The target is a heavy-metal-associated domain-containing protein from a Rhodocyclaceae bacterium.

Target sequence: MNTARFRVAATILSLAQLFAAPGAAIAEAPAPATVVRHTLHVEGMVGDSCPVLITAALRHVDGIHHVEASYATRSATVEYDPGRIGLQRIRRTILRQAGFETTVAQ

Starting antibody Fv, numbered sequentially along each chain: VH: DVKLVESGGGLVKLGGSLKLSCAASGFDVLLSTMSWVRQTPEKRLELVATIYALSNVTYHPDTMKGRFTISRDNAKNTLYLQMSSLKSEDTALYYCARSDEESPQYFVYWGQGTTLTVSS VL: DVVMTQTPLSLPVSLGDPASISCRSSQSLLNSDGDNLLHWYLQKPGQSPKLLIYKASNRASGVPDKFSGSGSGTDFTLKISRVEAEDQGVYFCSQGSRYPITFGGGTKLEIK

All structures and outcomes here come from computed predictions of the interface, and none from measurement.

We begin by changing VH glutamate 101 to aspartate in CDR-H3, where the glutamate rests against the target's Gln88. With this mutation in place, the starting design is predicted to be outperformed as a binder. Aspartate keeps the Gln88 contact, and VL Tyr99 now lies against the target's Asp81. The charge is unchanged, so the likely advantage is a shorter, less flexible side chain that fits the loop better. This variant becomes the parent, the best design so far, on which further mutations are built.

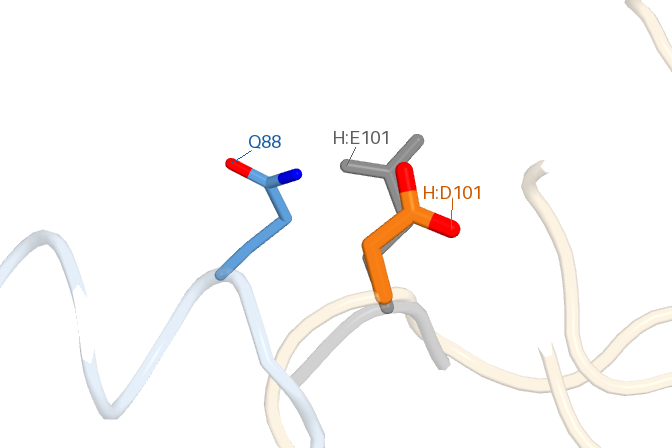
VH glutamate 101 to aspartate beside the target's Gln88, with the old side chain in gray, the new one in orange and target residues in blue. Each close-up shows one of several predicted models, with close polar atoms joined by dashes; the text counts only contacts that most of the models share.

The same position now goes from VH aspartate 101 to proline, replacing an acid that touches the target's Gln88. Predicted binding moves downward, and the parent stays. Proline still meets Gln88, and VH Leu54 gains contact with the target's His38 and Leu87. However, VH Tyr52 loses the target's Thr34, and VL Tyr99 loses its hold on Asp81, hydrogen bond included. Removing the charge and constraining the backbone may shift how the whole Fv sits.

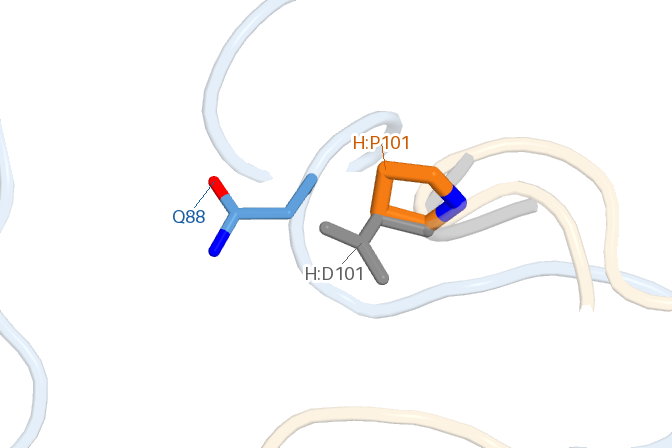
VH aspartate 101 to proline, shown with the target's Gln88.

In CDR-H2, we take VH alanine 53 to arginine. The alanine has no consistent contact with the target. The modelled complex seems far more loosely bound, and the mutation is dropped. No reliable binding arrangement emerges, so there are no new contacts to interpret. Possibly a long, charged side chain cannot fit here without disturbing its neighbors in the loop, which do touch the target.

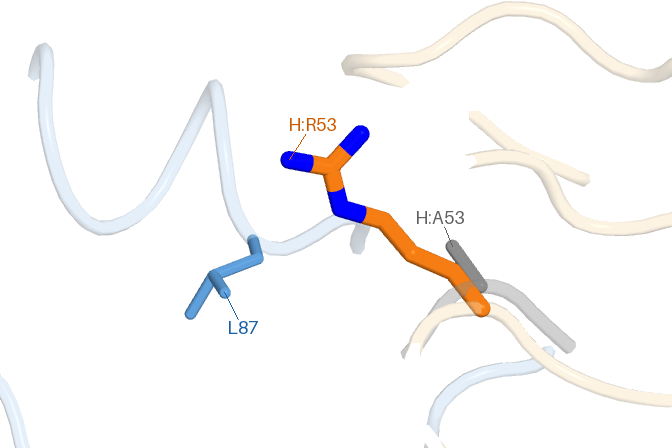
VH alanine 53 to arginine, shown with the target's Leu87.

One residue along, we mutate VH leucine 54 to tyrosine. The leucine engages the target through a backbone hydrogen bond to His38. Predicted affinity rises, and this variant becomes the parent. Tyrosine keeps that bond, settles against the target's His38, Leu87 and Val104, and forms a hydrogen bond with Gln88. Its ring probably covers a largely nonpolar patch that leucine leaves underused, while its hydroxyl suits the polar edge.

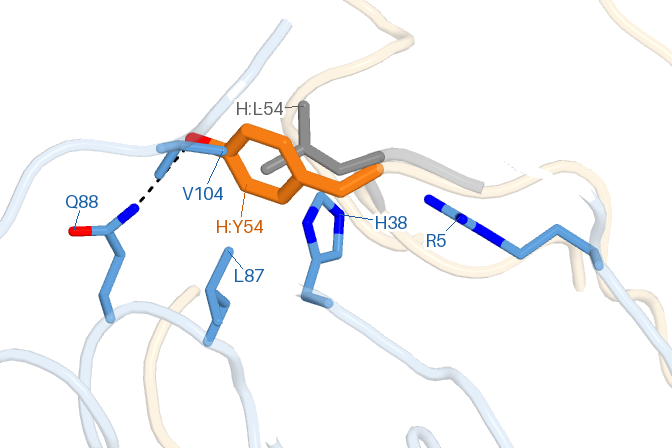
VH leucine 54 to tyrosine among the target's Arg5, His38, Leu87, Gln88 and Val104.

In CDR-L3 comes VL serine 97 to alanine, at a residue whose backbone hydrogen-bonds to the target's Arg84. The prediction is near parity, so the parent is retained. Alanine makes the same bond. A main-chain interaction does not need the serine hydroxyl, which likely explains why removing it matters so little.

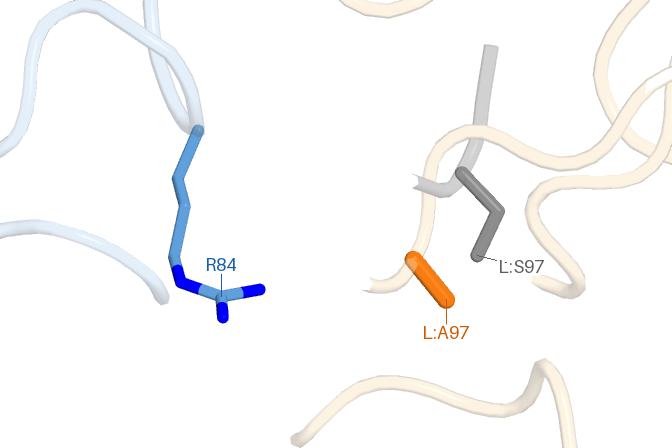
VL serine 97 to alanine beside the target's Arg84.

Back in CDR-H3, we change VH aspartate 101 to serine, at the point of contact with the target's Gln88. This variant is expected to bind less tightly and is set aside. Serine also touches Gln88, so the contacts do not explain the difference. The negative charge may be useful near the target's Arg89 and Arg92, although the aspartate forms no salt bridge with either.

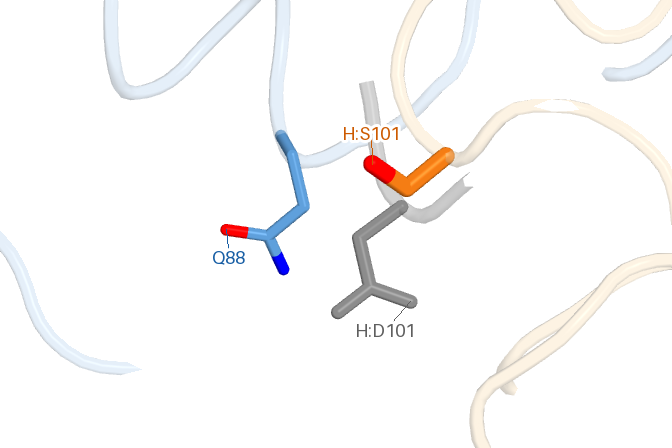
VH aspartate 101 to serine, shown with the target's Gln88.

Consider VH tyrosine 52 to aspartate. This CDR-H2 tyrosine lies across the target's Thr34, Pro82 and Gly83. The parent is predicted to be the better binder by a wide margin, and it stays. The variant cannot be placed on the target with confidence. Proline and glycine offer a surface well suited to a flat ring, and a small carboxylate probably covers little of it while being costly to strip of water.

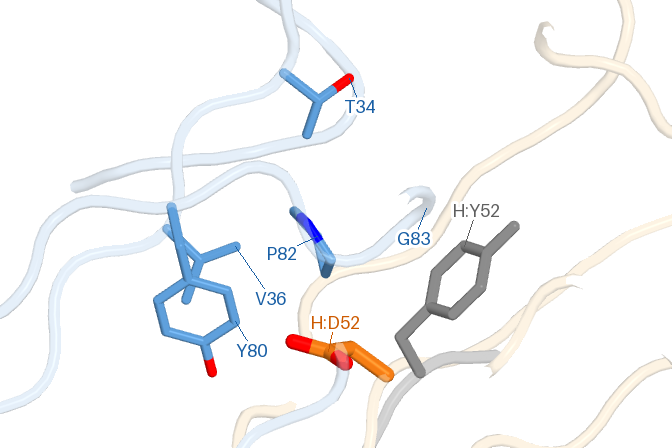
VH tyrosine 52 to aspartate, with the target's Thr34, Val36, Tyr80, Pro82 and Gly83.

We turn to VH glutamate 102 to aspartate. The glutamate makes a backbone-to-backbone hydrogen bond with the target's Gly86, lies along Gln88, Arg89 and Arg92, and forms a salt bridge with Arg92. The computed direction for binding is downward, so glutamate remains. Aspartate preserves the Gly86 bond, the salt bridge and the Arg89 contact, and adds a hydrogen bond to the Arg89 backbone. VL Asn31 also gains one to the target's Asp62. But the shorter side chain no longer nestles against Gln88 and Arg92, which suggests that glutamate's length along this helix matters more than the added bonds.

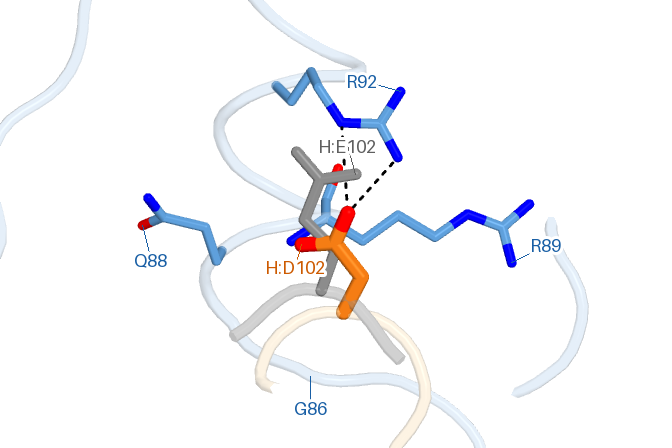
VH glutamate 102 to aspartate, with the target's Gly86, Gln88, Arg89 and Arg92.

Further along CDR-H3, we change VH proline 104 to asparagine. The proline fits against the target's Gly83, Arg84 and Ile85. In the model, the complex seems much more loosely bound, and proline is kept. Asparagine trades those contacts for a hydrogen bond to the backbone of the target's Pro82. The damage spreads, as VH Tyr52 loses Gly83, VH Ser55 loses Val36 and VH Glu102 loses Gln88 on the target. Proline probably supplies both a snug nonpolar surface and the rigidity that holds the loop in place.

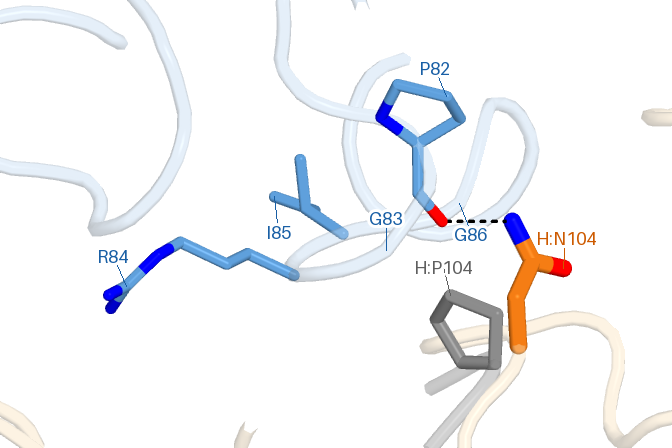
VH proline 104 to asparagine beside the target's Pro82, Gly83, Arg84, Ile85 and Gly86.

Now we take VL serine 97 to isoleucine, putting a branched side chain where the backbone bonds to the target's Arg84. Predicted affinity holds about steady, and the parent is unchanged. The backbone bond survives. Elsewhere, VL Asn31 gains a hydrogen bond to the target's Asp62, while VL Arg98 comes close to the like-charged Arg84. Isoleucine adds no contact of its own, consistent with a position that works through its main chain.

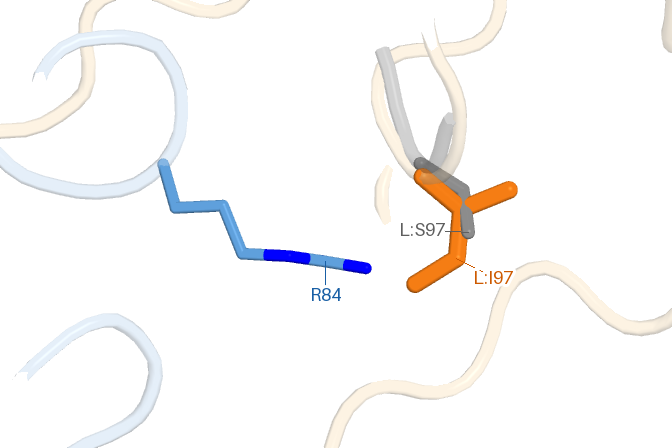
VL serine 97 to isoleucine beside the target's Arg84.

In CDR-L1, the mutation is VL serine 32 to glutamate. The serine hydrogen-bonds to the target's Asp62. The result is approximate parity in predicted affinity, and serine stays. Glutamate touches Asp62 and bonds to it through the backbone, and VL Asn31 adds a hydrogen bond to the same residue. These gains may be offset by having two negative charges close together.

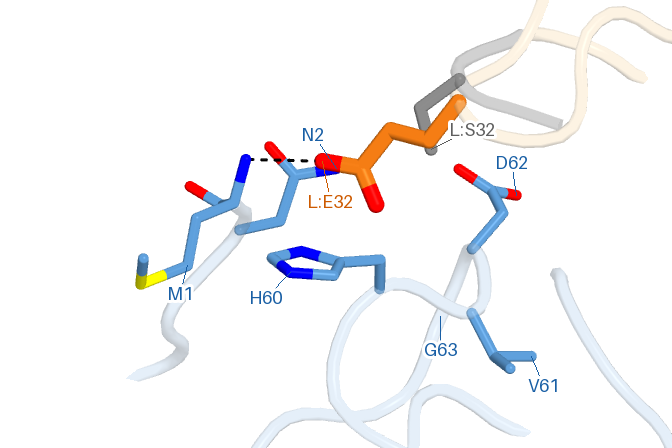
VL serine 32 to glutamate, with target residues including His60, Val61, Asp62 and Gly63.

In CDR-H1, we mutate VH leucine 30 to tyrosine. The leucine makes no lasting contact with the target. Following this change, the Fv is predicted to bind more tightly, and the variant becomes the parent. Tyrosine makes no lasting contact either, so the interface offers no explanation. An indirect effect on the neighboring loops is possible, but that is conjecture.

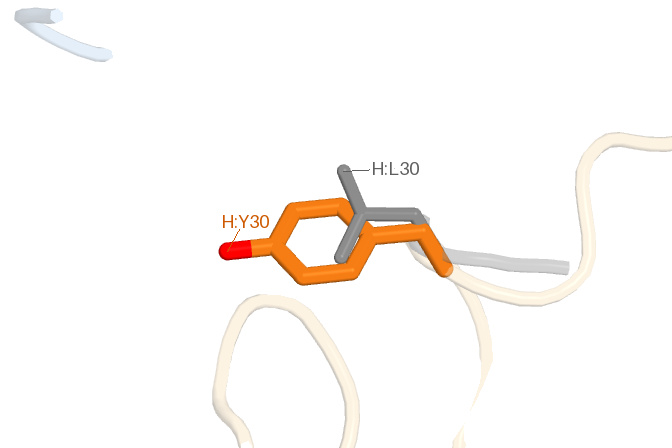
VH leucine 30 to tyrosine, with no target residue near enough to be drawn.

With VH tyrosine 52 to phenylalanine, we remove only the hydroxyl from the ring that covers the target's Thr34, Pro82 and Gly83. The parent is predicted to remain the better binder and is kept. Phenylalanine holds on to Pro82 and Gly83 but loses Thr34. VL Tyr99 also gives up its contact with the target's Asp81 and its hydrogen bonds to Asp81 and the Gly83 backbone, and simply rests against Gly83. Since aspartate costs much more here, the ring seems to do most of the work, with the hydroxyl extending its reach and perhaps helping to position VL Tyr99.

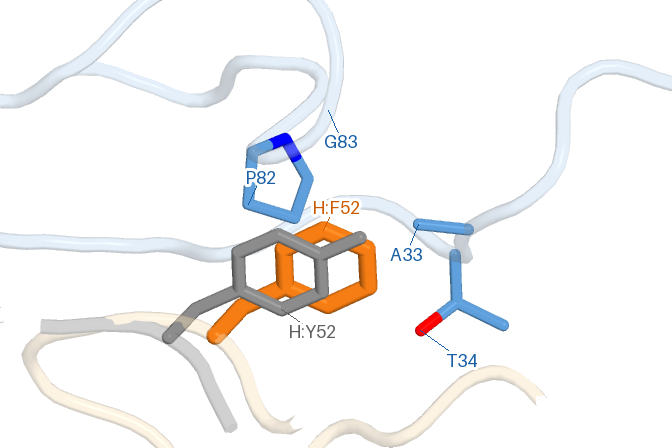
VH tyrosine 52 to phenylalanine, with the target's Ala33, Thr34, Pro82 and Gly83.

VL serine 97 to alanine comes up again, now in the parent carrying VH Tyr30, where the serine's backbone still bonds to the target's Arg84. Predicted binding shows no clear movement, and the mutation is not carried forward. The bond persists, and VL Tyr99 picks up contact with the target's Gly83. Again, the side chain at this position appears to matter little.

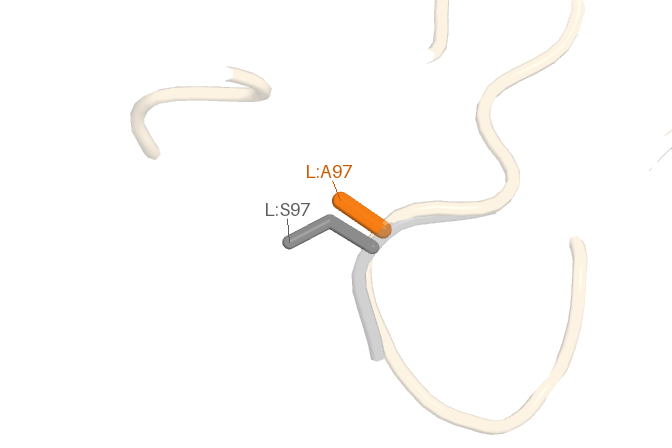
VL serine 97 to alanine, with no target residue close enough to appear in this view.

Nearby, we change VL tyrosine 99 to arginine. The tyrosine lies against the target's Asp81 and hydrogen-bonds both to it and to the Gly83 backbone. The modelled complex seems about as tightly bound as before, so the parent stands. Arginine forms a salt bridge with Asp81 and touches the target's Thr34, and VL Lys55 is no longer close to the target's like-charged Arg89. One way of engaging Asp81 has apparently been exchanged for another of similar value.

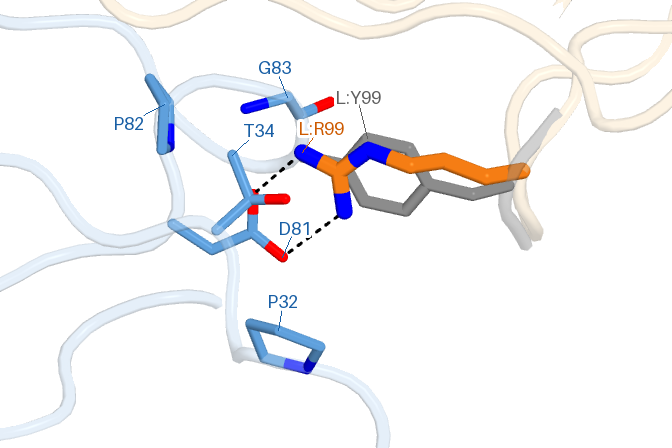
VL tyrosine 99 to arginine, with the target's Pro32, Thr34, Asp81, Pro82 and Gly83.

The mutation of VH aspartate 101 to glutamate restores the starting residue where the aspartate meets the target's Gln88. Predicted affinity falls, and aspartate is retained. Glutamate touches Gln88 too, and VL Tyr99 gains contact with the target's Gly83, neither of which accounts for the drop. The result agrees with the first variant, suggesting that this position needs short length as well as negative charge.

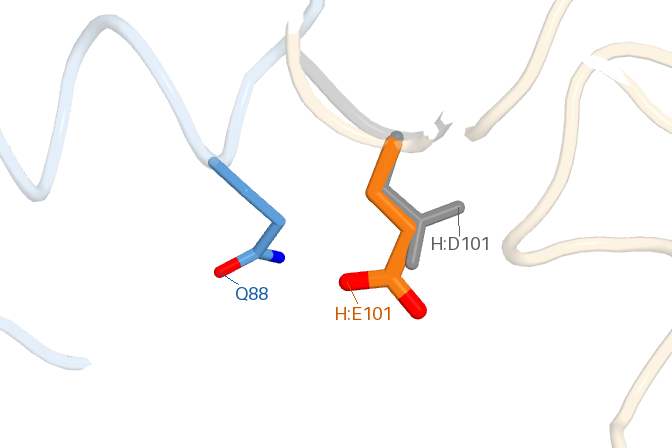
VH aspartate 101 to glutamate, shown with the target's Gln88.

The best design overall carries VH leucine 30 to tyrosine, VH leucine 54 to tyrosine and VH glutamate 101 to aspartate. It is predicted to bind far better than the starting Fv, and its interface is modelled with confidence.

Final sequences: VH: DVKLVESGGGLVKLGGSLKLSCAASGFDVYLSTMSWVRQTPEKRLELVATIYAYSNVTYHPDTMKGRFTISRDNAKNTLYLQMSSLKSEDTALYYCARSDDESPQYFVYWGQGTTLTVSS VL: DVVMTQTPLSLPVSLGDPASISCRSSQSLLNSDGDNLLHWYLQKPGQSPKLLIYKASNRASGVPDKFSGSGSGTDFTLKISRVEAEDQGVYFCSQGSRYPITFGGGTKLEIK

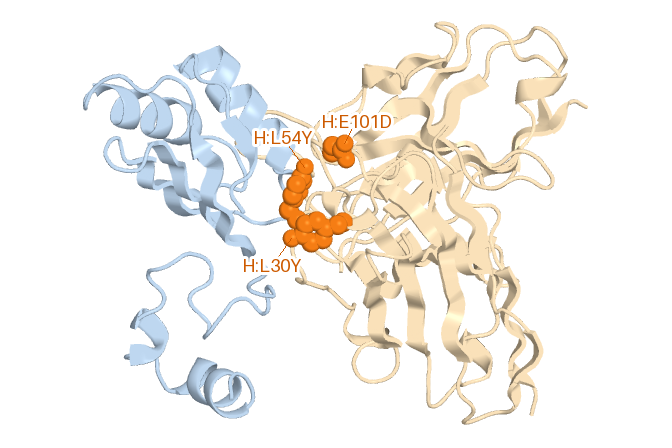
The whole final complex, with the target in pale blue, the binder in pale orange and the side chains that differ from the start as orange spheres.

For this target, the predictions favor close coverage of the loop from Asp81 to Gly86 and the helix that follows it. That means tyrosine at VH 52 over the target's Pro82 and Gly83, proline at VH 104 against Gly83 through Ile85, and tyrosine at VH 54 across His38, Leu87 and Val104, with a hydrogen bond to Gln88. They also favor two acids of different lengths, aspartate at VH 101 beside the target's Gln88 and glutamate at VH 102 lying along the helix to Arg92. Tyrosine is preferred over leucine at VH 30, for reasons the contacts leave open.

The VL positions tried are more forgiving. VL 97 accepts serine, alanine or isoleucine while its backbone holds the target's Arg84, VL 99 can engage Asp81 with tyrosine or arginine, and VL 32 takes serine or glutamate beside Asp62. The predictions argue most strongly against aspartate at VH 52, arginine at VH 53 and asparagine at VH 104. They also discourage removing the hydroxyl of VH Tyr52, shortening VH Glu102, and lengthening or neutralizing VH Asp101.